The nanobody covers a stretch of β-sheet on a cupin domain-containing protein from Bacillus. Aromatic and aliphatic side chains make up much of this surface, with more polar residues and accessible backbone along one side.

Target sequence: MIEDDGNYMTCPFIPFDNETKFEVYKMEIKSGGVHKSNPHYKGVKEYVFVSTGNIEIEIEDKVYRASSGEAVVFPGDVYHTYKNIGETTVSTFILFFYPNR

Starting nanobody: QVQLVESGGGLVQAGGSLRLSCAASGSISDVFLRGWYRQAPGKQRELVAAIIIGGVLIYADSVKGRFTLSRDNAKNTVYLQMNSLKPEDTAVYYCNVAKERSYWGQGTQVTVSS

Co-folded model of the target and the binder:
């Protein structure tokens, strides 16, 4: 599923696999873009790998920042917000790990 | 602490091949990401190819079908076989490991002449 709110785009990259228990999406956010994400299934972990640019991820009251070569790992079953605080488009791969499926 | 040493860069004609190597000072088999980024003059650093957790291979669209990432866990080494090189592949290539933090090599220059 691709969601377009003007500054935010995702698309499937690697589909869910029952043996690995994960799927991967490609995510891009234009400069100044903000996207609030709903919680995923209970127990899901999110691994955000930054390909290019800079991203800020707000999880409850905590803020995490990452640039190229860095990753953020957090529980994907809480509300979280992706922000592009930089001046160029940020590109990431997001791995969703479903340990309980 | 992980130290990363790249090798294999150089000057090559368009259509040619190079093989980059990155040797790590310790085990990198259980890291979030190990692979290669590149940075061309005037551009920001971008992912080229990586092995992420679960053994999944990721390639940038611009290199799919031309570059192949592989590994030798016994030698704590990742390799990037670069075939059908184009002038736009010219960049400094950096080995990267994302573990408890991000580790970078010093970079190796790849120059592809037309």
């Amino acid at each position: 599923m691709i969601e377009d709110d003007g500054n935010y785009m995702t698309c499937p990259f690697i589909p869910f696999d029952n043996e690995t228990k994960f799927e991967v999406y490609k995510m891009e956010i234009k400069s100044g873009g903000v996207h609030k994400s709903n919680p995923h299934y209970k127990g899901v972990k999110e691994y955000v790998f930054v390909s290019t640019g800079n991203i800020e991820i707000e999880i409850e009251d905590k803020v995490y920042r990452a640039s190229s070569g860095e990753a953020v790992v957090f529980p994907g079953d809480v509300y979280h917000t992706y922000k592009n605080i930089g001046e160029t488009t940020v590109s990431t791969f997001i791995l969703f790990f479903y340990p309980n499926r | 602490q992980v130290q990363l040493v790249e090798s294999g860069g150089g000057l090559v004609q368009a259509g040619g091949s190079l093989r980059l190597s990155c040797a790590a000072s310790g085990s990198i088999s259980d890291v979030f990401l190990r692979g290669w980024y590149r940075q061309a003059p005037g551009k920001q650093r971008e992912l080229v190819a990586a092995i992420i957790i679960g053994g999944v291979l990721i390639y940038a669209d611009s290199v799919k079908g031309r570059f192949t990432l592989s590994r030798d866990n016994a030698k704590n080494t990742v390799y990037l076989q670069m075939n059908s090189l184009k002038p736009e592949d010219t960049a400094v290539y950096y080995c990267n490991v994302a573990k408890e933090r991000s580790y970078w090599g010093q970079g190796t220059q790849v120059t592809v002449s037309s």

Numbering is sequential along each chain, with no antibody scheme. The nanobody's CDR1 and CDR2 lie against target residues including F13, F22, Y47, F49, F93 and L95. Its framework hydrogen-bonds to the target around V50 to T52 and forms a salt bridge with K26, while CDR3 meets the target at G69.

All structures and effects here are computed, with each outcome resting on a prediction model's assessment of the interface and none on measurement. Every substitution is in the nanobody, and each mutant is compared with the parent sequence, the best design up to that point.

## Mutant 1: F32L

F32, in CDR1, rests against the target's Y47 and V73. With leucine in its place, predicted binding is much stronger, and this becomes the parent sequence. L32 keeps both neighbours and also reaches F49. Elsewhere, nanobody V56 picks up target I14, and Q44 loses its hydrogen bond to target T52. A branched, flexible side chain probably settles against the target's two rings more easily than a rigid third ring does.

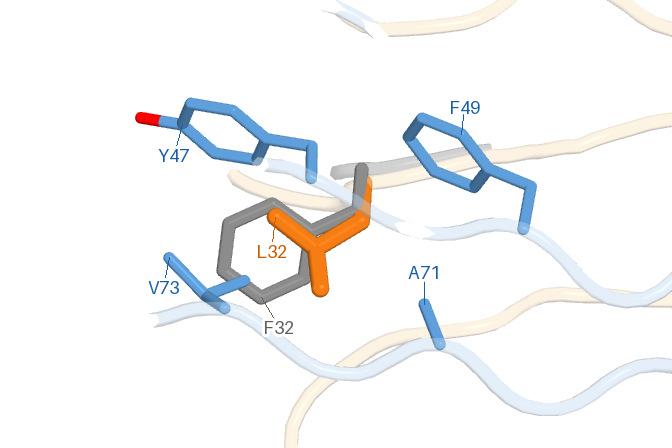
F32L, with the old side chain in gray, the new one in orange, and target residues Y47, F49, A71 and V73 in blue. Each close-up shows one of several predicted models, with close polar atoms joined by dashes; a bond that most other predictions lack is treated as absent in the text.

## Mutant 2: I53D

I53, in CDR2, lies against the target's Y47 and L95. Aspartate here is predicted to impair binding severely. The mutant cannot be placed on the target with confidence, so there are no new contacts to read. The likely cost is trading a hydrophobic contact for a charge that would have to shed its water beside nonpolar side chains.

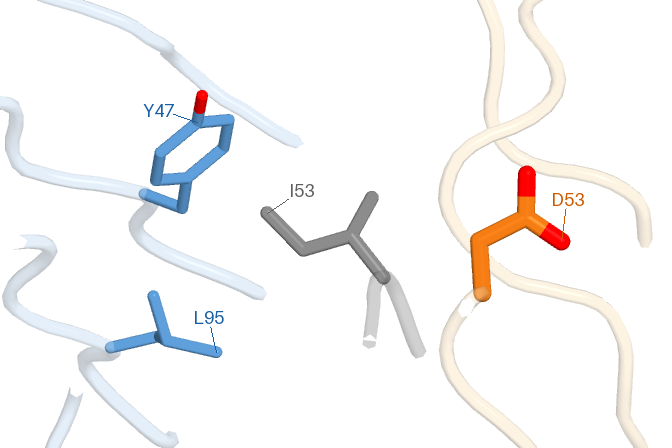
I53D, laid onto the parent's pose, with target Y47 and L95.

## Mutant 3: I53S

The same isoleucine, with its contacts to target Y47 and L95, now becomes serine. The modelled interaction gets far weaker, again without a reliable pose. Serine is neutral, so charge cannot be the whole problem at this position. The site seems to need the nonpolar bulk of isoleucine.

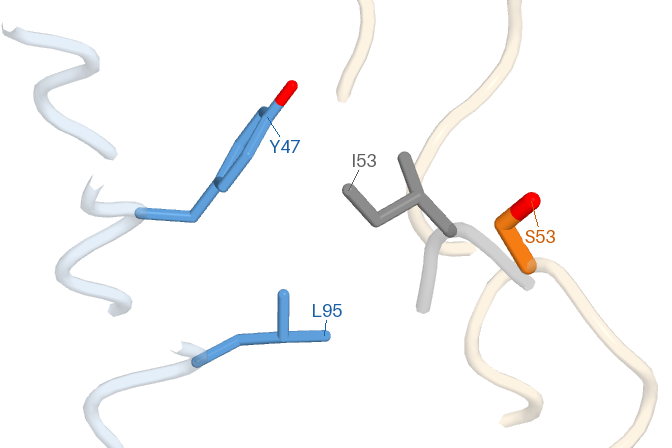
I53S beside target Y47 and L95.

## Mutant 4: I52V

I52, also in CDR2, touches the target's F49. Shortening it to valine leaves predicted binding essentially unchanged, and the parent sequence keeps isoleucine. V52 still reaches F49, although a few contacts shift elsewhere, including the loss of the one between nanobody V56 and target I14. Both residues are β-branched and hydrophobic, and the extra carbon apparently adds little.

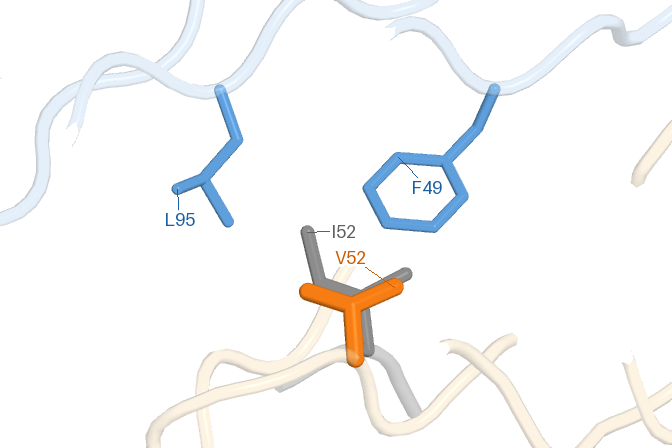
I52V with target F49 and L95.

## Mutant 5: I52F and A98I

Two side chains grow together: I52, which sits on target F49, and A98 in CDR3, which only grazes target G69 and A71. The pair is expected to reduce affinity sharply. F52 spreads across the target's V24, F49 and F93, and I98 meets G69 and E70. However, L32 loses target V73, I53 loses Y47, and framework Y37 loses its hydrogen bond to the G69 backbone. The added bulk may push the nanobody out of its seat, though the two substitutions cannot be separated here.

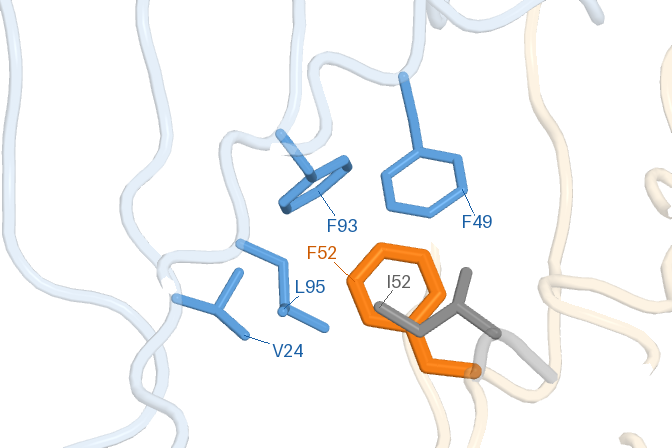
I52F among target V24, F49, F93 and L95.

## Mutant 6: I52Y

This time I52, the neighbour of target F49, changes alone, to tyrosine. Predicted binding is much weaker, and no convincing complex emerges. Taken with the valine and phenylalanine mutants, this suggests a space that suits a compact aliphatic residue and is too tight for a ring.

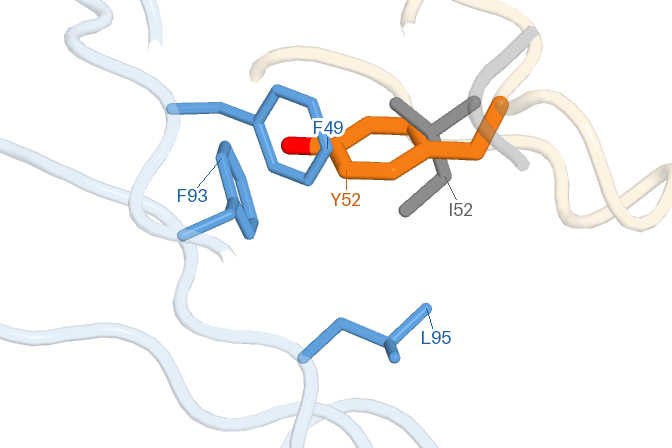
I52Y, superimposed on the parent's pose, with target F49, F93 and L95.

## Mutant 7: S102D

S102, in CDR3, hydrogen-bonds to the backbone of target G69 and touches E70. The modelled interaction gets much weaker with aspartate, and the nanobody's position becomes uncertain. A carboxylate cannot donate a hydrogen bond as the serine hydroxyl can, which is a plausible cause. The nearby negative charge of E70 may add to the penalty.

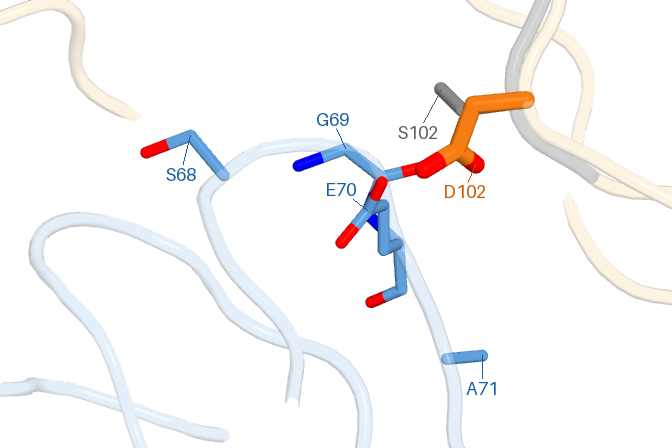
S102D, placed in the parent's pose, next to target S68, G69, E70 and A71.

## Mutant 8: I58V and A98L

I58, in CDR2, contacts the target's F13 and F93, while A98 makes only glancing contact with G69 and A71. Together these substitutions are predicted to improve binding, and both enter the parent sequence. V58 keeps the same two aromatic partners. L98 now lies against the target's F49, G69, E70 and A71, while L32 lets go of V73. Leucine filling space that alanine left empty is an attractive explanation, but neither substitution is tested alone.

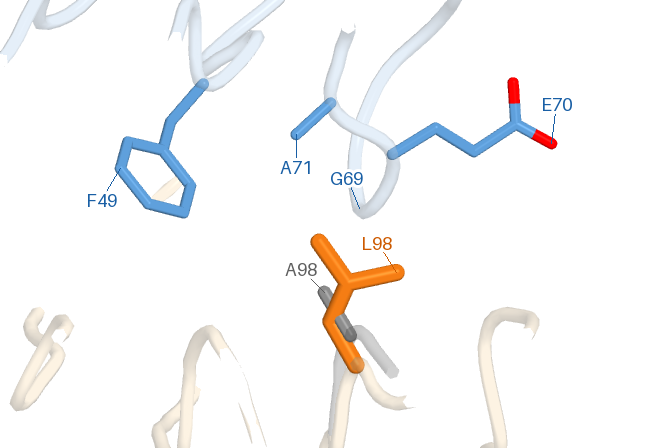
A98L with target F49, G69, E70 and A71.

## Mutant 9: V56Y

V56, in CDR2, sits against the target's I14 and F22. Tyrosine is expected to reduce affinity greatly. Yet Y56 keeps both contacts and adds a hydrogen bond to target T20, so the contacts do not explain the result. The large ring may be awkward to accommodate, and a new hydrogen bond is evidently no guarantee of a gain.

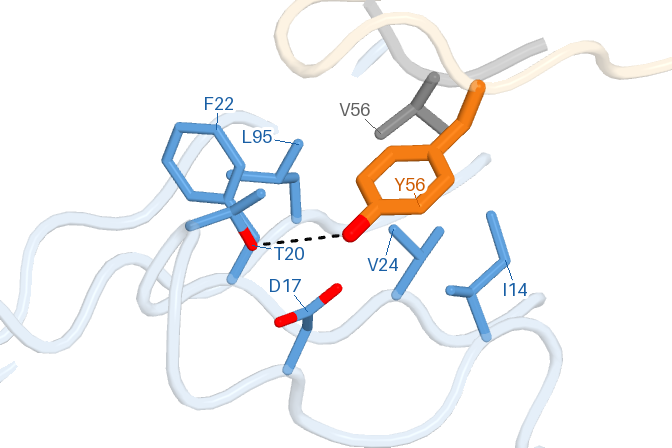
V56Y with target I14, D17, T20, F22, V24 and L95.

## Mutant 10: L32F and I52L

L32, which touches target Y47 and F49, returns to phenylalanine, and I52, also on F49, becomes leucine. Predicted binding is far weaker, with no dependable pose. The reversion undoes an earlier gain and is a natural suspect, but moving the branch point of residue 52 could also disturb the fit around F49.

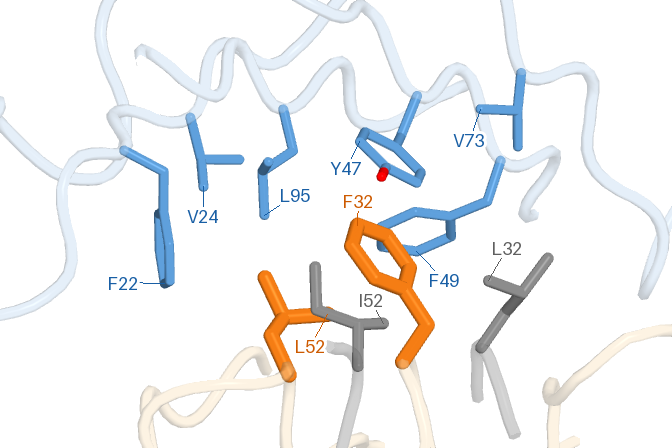
L32F and I52L with target F22, V24, Y47, F49, V73 and L95.

## Mutant 11: L32F and V56I

The same reversion, beside target Y47 and F49, is paired with a slight enlargement of V56, which contacts target I14 and F22. The combination is predicted to impair binding heavily, and the docking is again unresolved. L32F is the change shared with the previous mutant, which strengthens the suspicion. The starting design did dock with F32, so perhaps the ring has less room now that L98 also leans on F49.

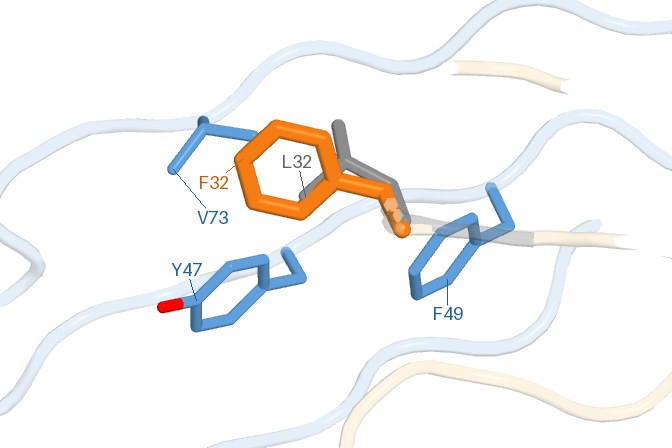
L32F, laid onto the parent's pose, with target Y47, F49 and V73.

## Mutant 12: I53K

Lysine replaces I53 against the target's Y47 and L95. The modelled interaction gets weaker, though the drop is less drastic than those seen with aspartate and serine. K53 holds on to Y47 but loses L95, and nanobody V56 loses target F22. The methylene chain of lysine probably supplies some of the nonpolar surface this site needs, without matching the shape of isoleucine.

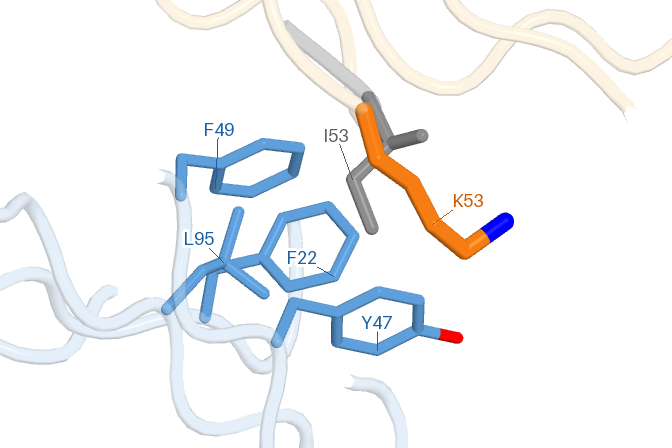
I53K with target F22, Y47, F49 and L95.

## Mutant 13: V58W and L98K

V58 contacts the target's F13 and F93, and L98 covers its F49, G69, E70 and A71. With tryptophan and lysine in these places, predicted binding is much weaker, and the model finds no trustworthy arrangement. Tryptophan may be too large for a site that takes valine or isoleucine, and lysine would bring a charge close to F49. Either or both could be responsible.

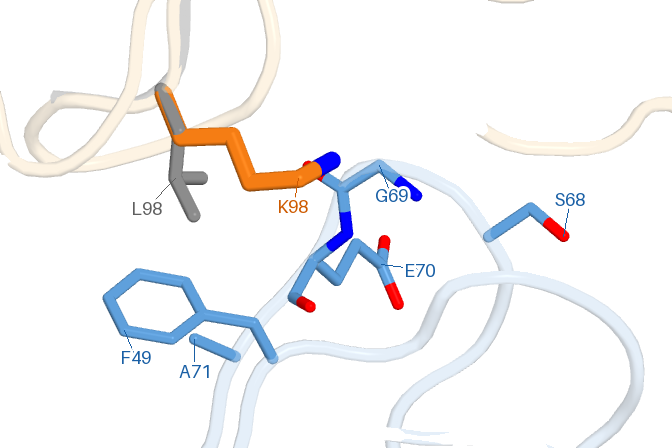
L98K, overlaid on the parent's pose, with target F49, S68, G69, E70 and A71.

## Mutant 14: L32D and S102H

These substitutions affect L32, against target Y47 and F49, and S102, hydrogen-bonded to the target's G69 backbone. They are expected to reduce affinity drastically, and the pose is left undetermined. Aspartate would put a charge against aromatic rings, while histidine may be too bulky to reproduce the serine's bond. This mutant cannot say how the loss divides between them.

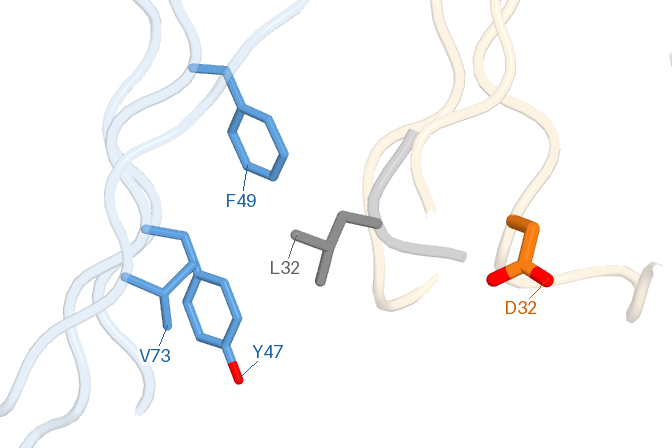
L32D, set into the parent's pose, with target Y47, F49 and V73.

## Mutant 15: L32V

L32, which spans the target's Y47 and F49, is shortened to valine. The modelled interaction gets far weaker. V32 still touches F49 but no longer reaches Y47, and nanobody V56 loses target F22. Hydrophobicity alone is apparently not enough here: valine seems too short, and phenylalanine too bulky or rigid.

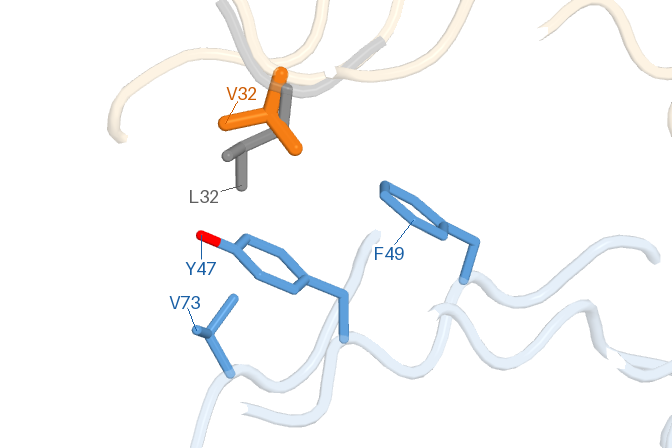
L32V with target Y47, F49 and V73.

## Mutant 16: L33E and I53P

L33, in CDR1, rests on target F49, and I53 on target Y47 and L95. Glutamate and proline together are predicted to impair binding greatly, and no well-defined complex results. Glutamate would bring a charge to the hydrophobic patch, and proline could both shorten the reach of residue 53 and reshape CDR2. Position 53 is already known to be sensitive, so little can be concluded about L33E itself.

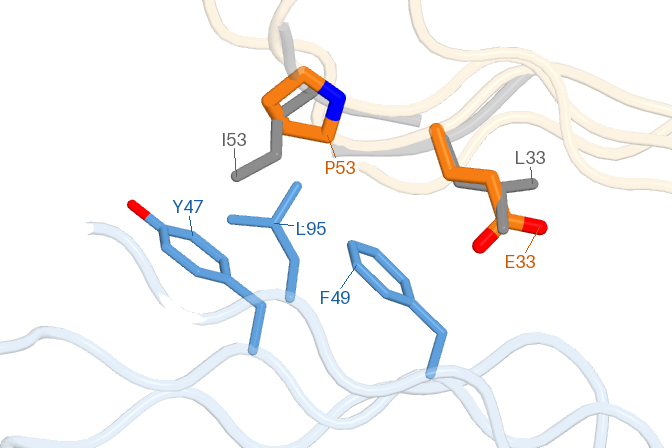
I53P and L33E, laid onto the parent's pose, with target Y47, F49 and L95.

## Mutant 17: V56I

V56, against the target's I14 and F22, now becomes isoleucine on its own. Predicted binding stays about the same, and the parent sequence retains valine. I56 keeps both contacts and extends to target V24, so the site seems to accept a small aliphatic addition more readily than a tyrosine ring. This also points to L32F as the main cause of the loss in mutant 11.

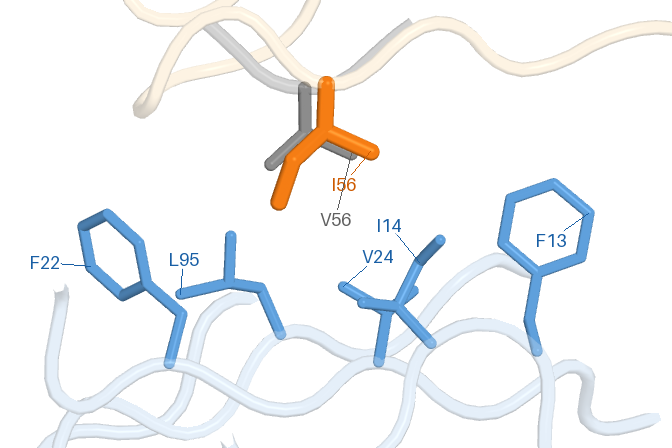
V56I with target F13, I14, F22, V24 and L95.

## Mutant 18: G54F

G54, in CDR2, has no side chain and only brushes the target's F22. Phenylalanine here is expected to enhance affinity, and it joins the parent sequence. The new ring lies against the target's F22, L95 and F97, and the existing contacts hold. It probably covers hydrophobic surface that was left open, whereas the rings introduced at 52 and 56 had to fit into sites already occupied.

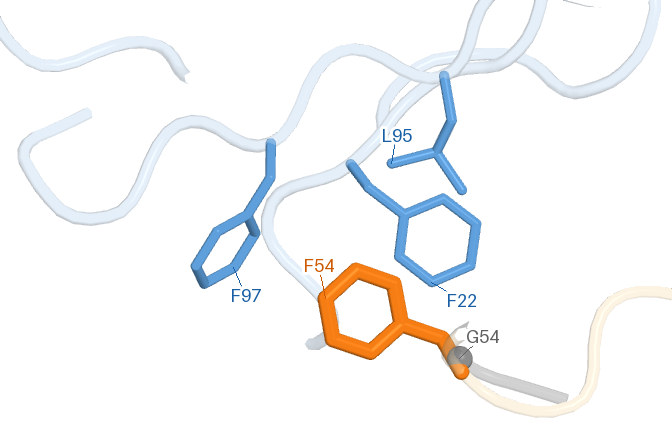
G54F with target F22, L95 and F97.

## Mutant 19: S102K

Lysine replaces S102 and its hydrogen bond to the backbone of target G69. Predicted binding is much weaker. K102 touches target E70 and forms a salt bridge with it, but the backbone bond is gone, and nanobody L98 loses target F49 and G69. Since both a positive and a negative residue fare badly here, the small size and precise hydrogen bond of serine probably matter more than charge.

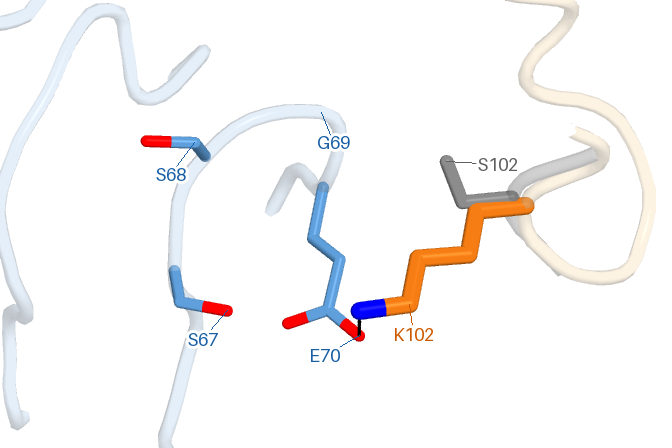
S102K with target S67, S68, G69 and E70.

## What the target wants from a binder

The best design is mutant 18, which carries F32L, G54F, I58V and A98L. Its predicted binding is much stronger than that of the starting nanobody, and its interface is modelled with confidence.

Final sequence: QVQLVESGGGLVQAGGSLRLSCAASGSISDVLLRGWYRQAPGKQRELVAAIIIFGVLVYADSVKGRFTLSRDNAKNTVYLQMNSLKPEDTAVYYCNVLKERSYWGQGTQVTVSS

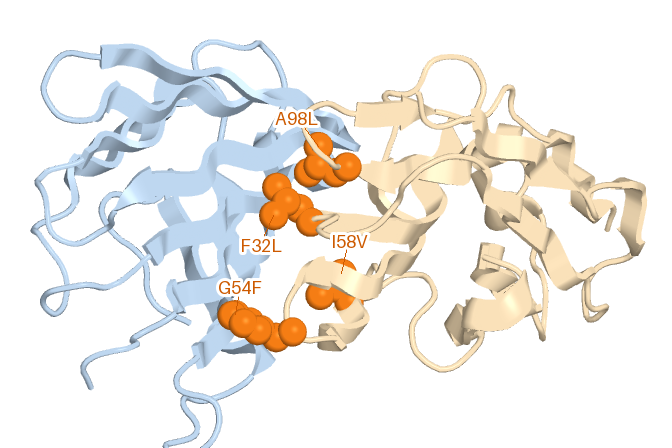
The final complex, with the target in pale blue, the nanobody in pale orange, and the side chains that differ from the start as orange spheres.

The predictions favor well-fitted hydrophobic side chains over the target's Y47, F49 and L95. On the nanobody, that means leucine at 32, isoleucine at 53, and isoleucine or valine at 52, with L33 alongside. Valine or isoleucine suits 56, against target I14 and F22, and phenylalanine at 54 extends the coverage to F97. Valine at 58 and leucine at 98 are favored as a pair.

On the polar side, the predictions favor serine at 102, bonded to the target's G69 backbone. Framework residues Y37, Q44, R45 and L47 supply further hydrogen bonds, D61 pairs with target K26, and W104 rests on target S68 and G69. None of these framework positions is varied, so their importance is inferred from the structure alone.

The changes to avoid, by these predictions, are rings at 32, 52 and 56, a shorter side chain at 32, polar or charged residues at 53, and either charge at 102. Added bulk appears to help where it covers open hydrophobic surface and leaves the rest of the interface largely in place.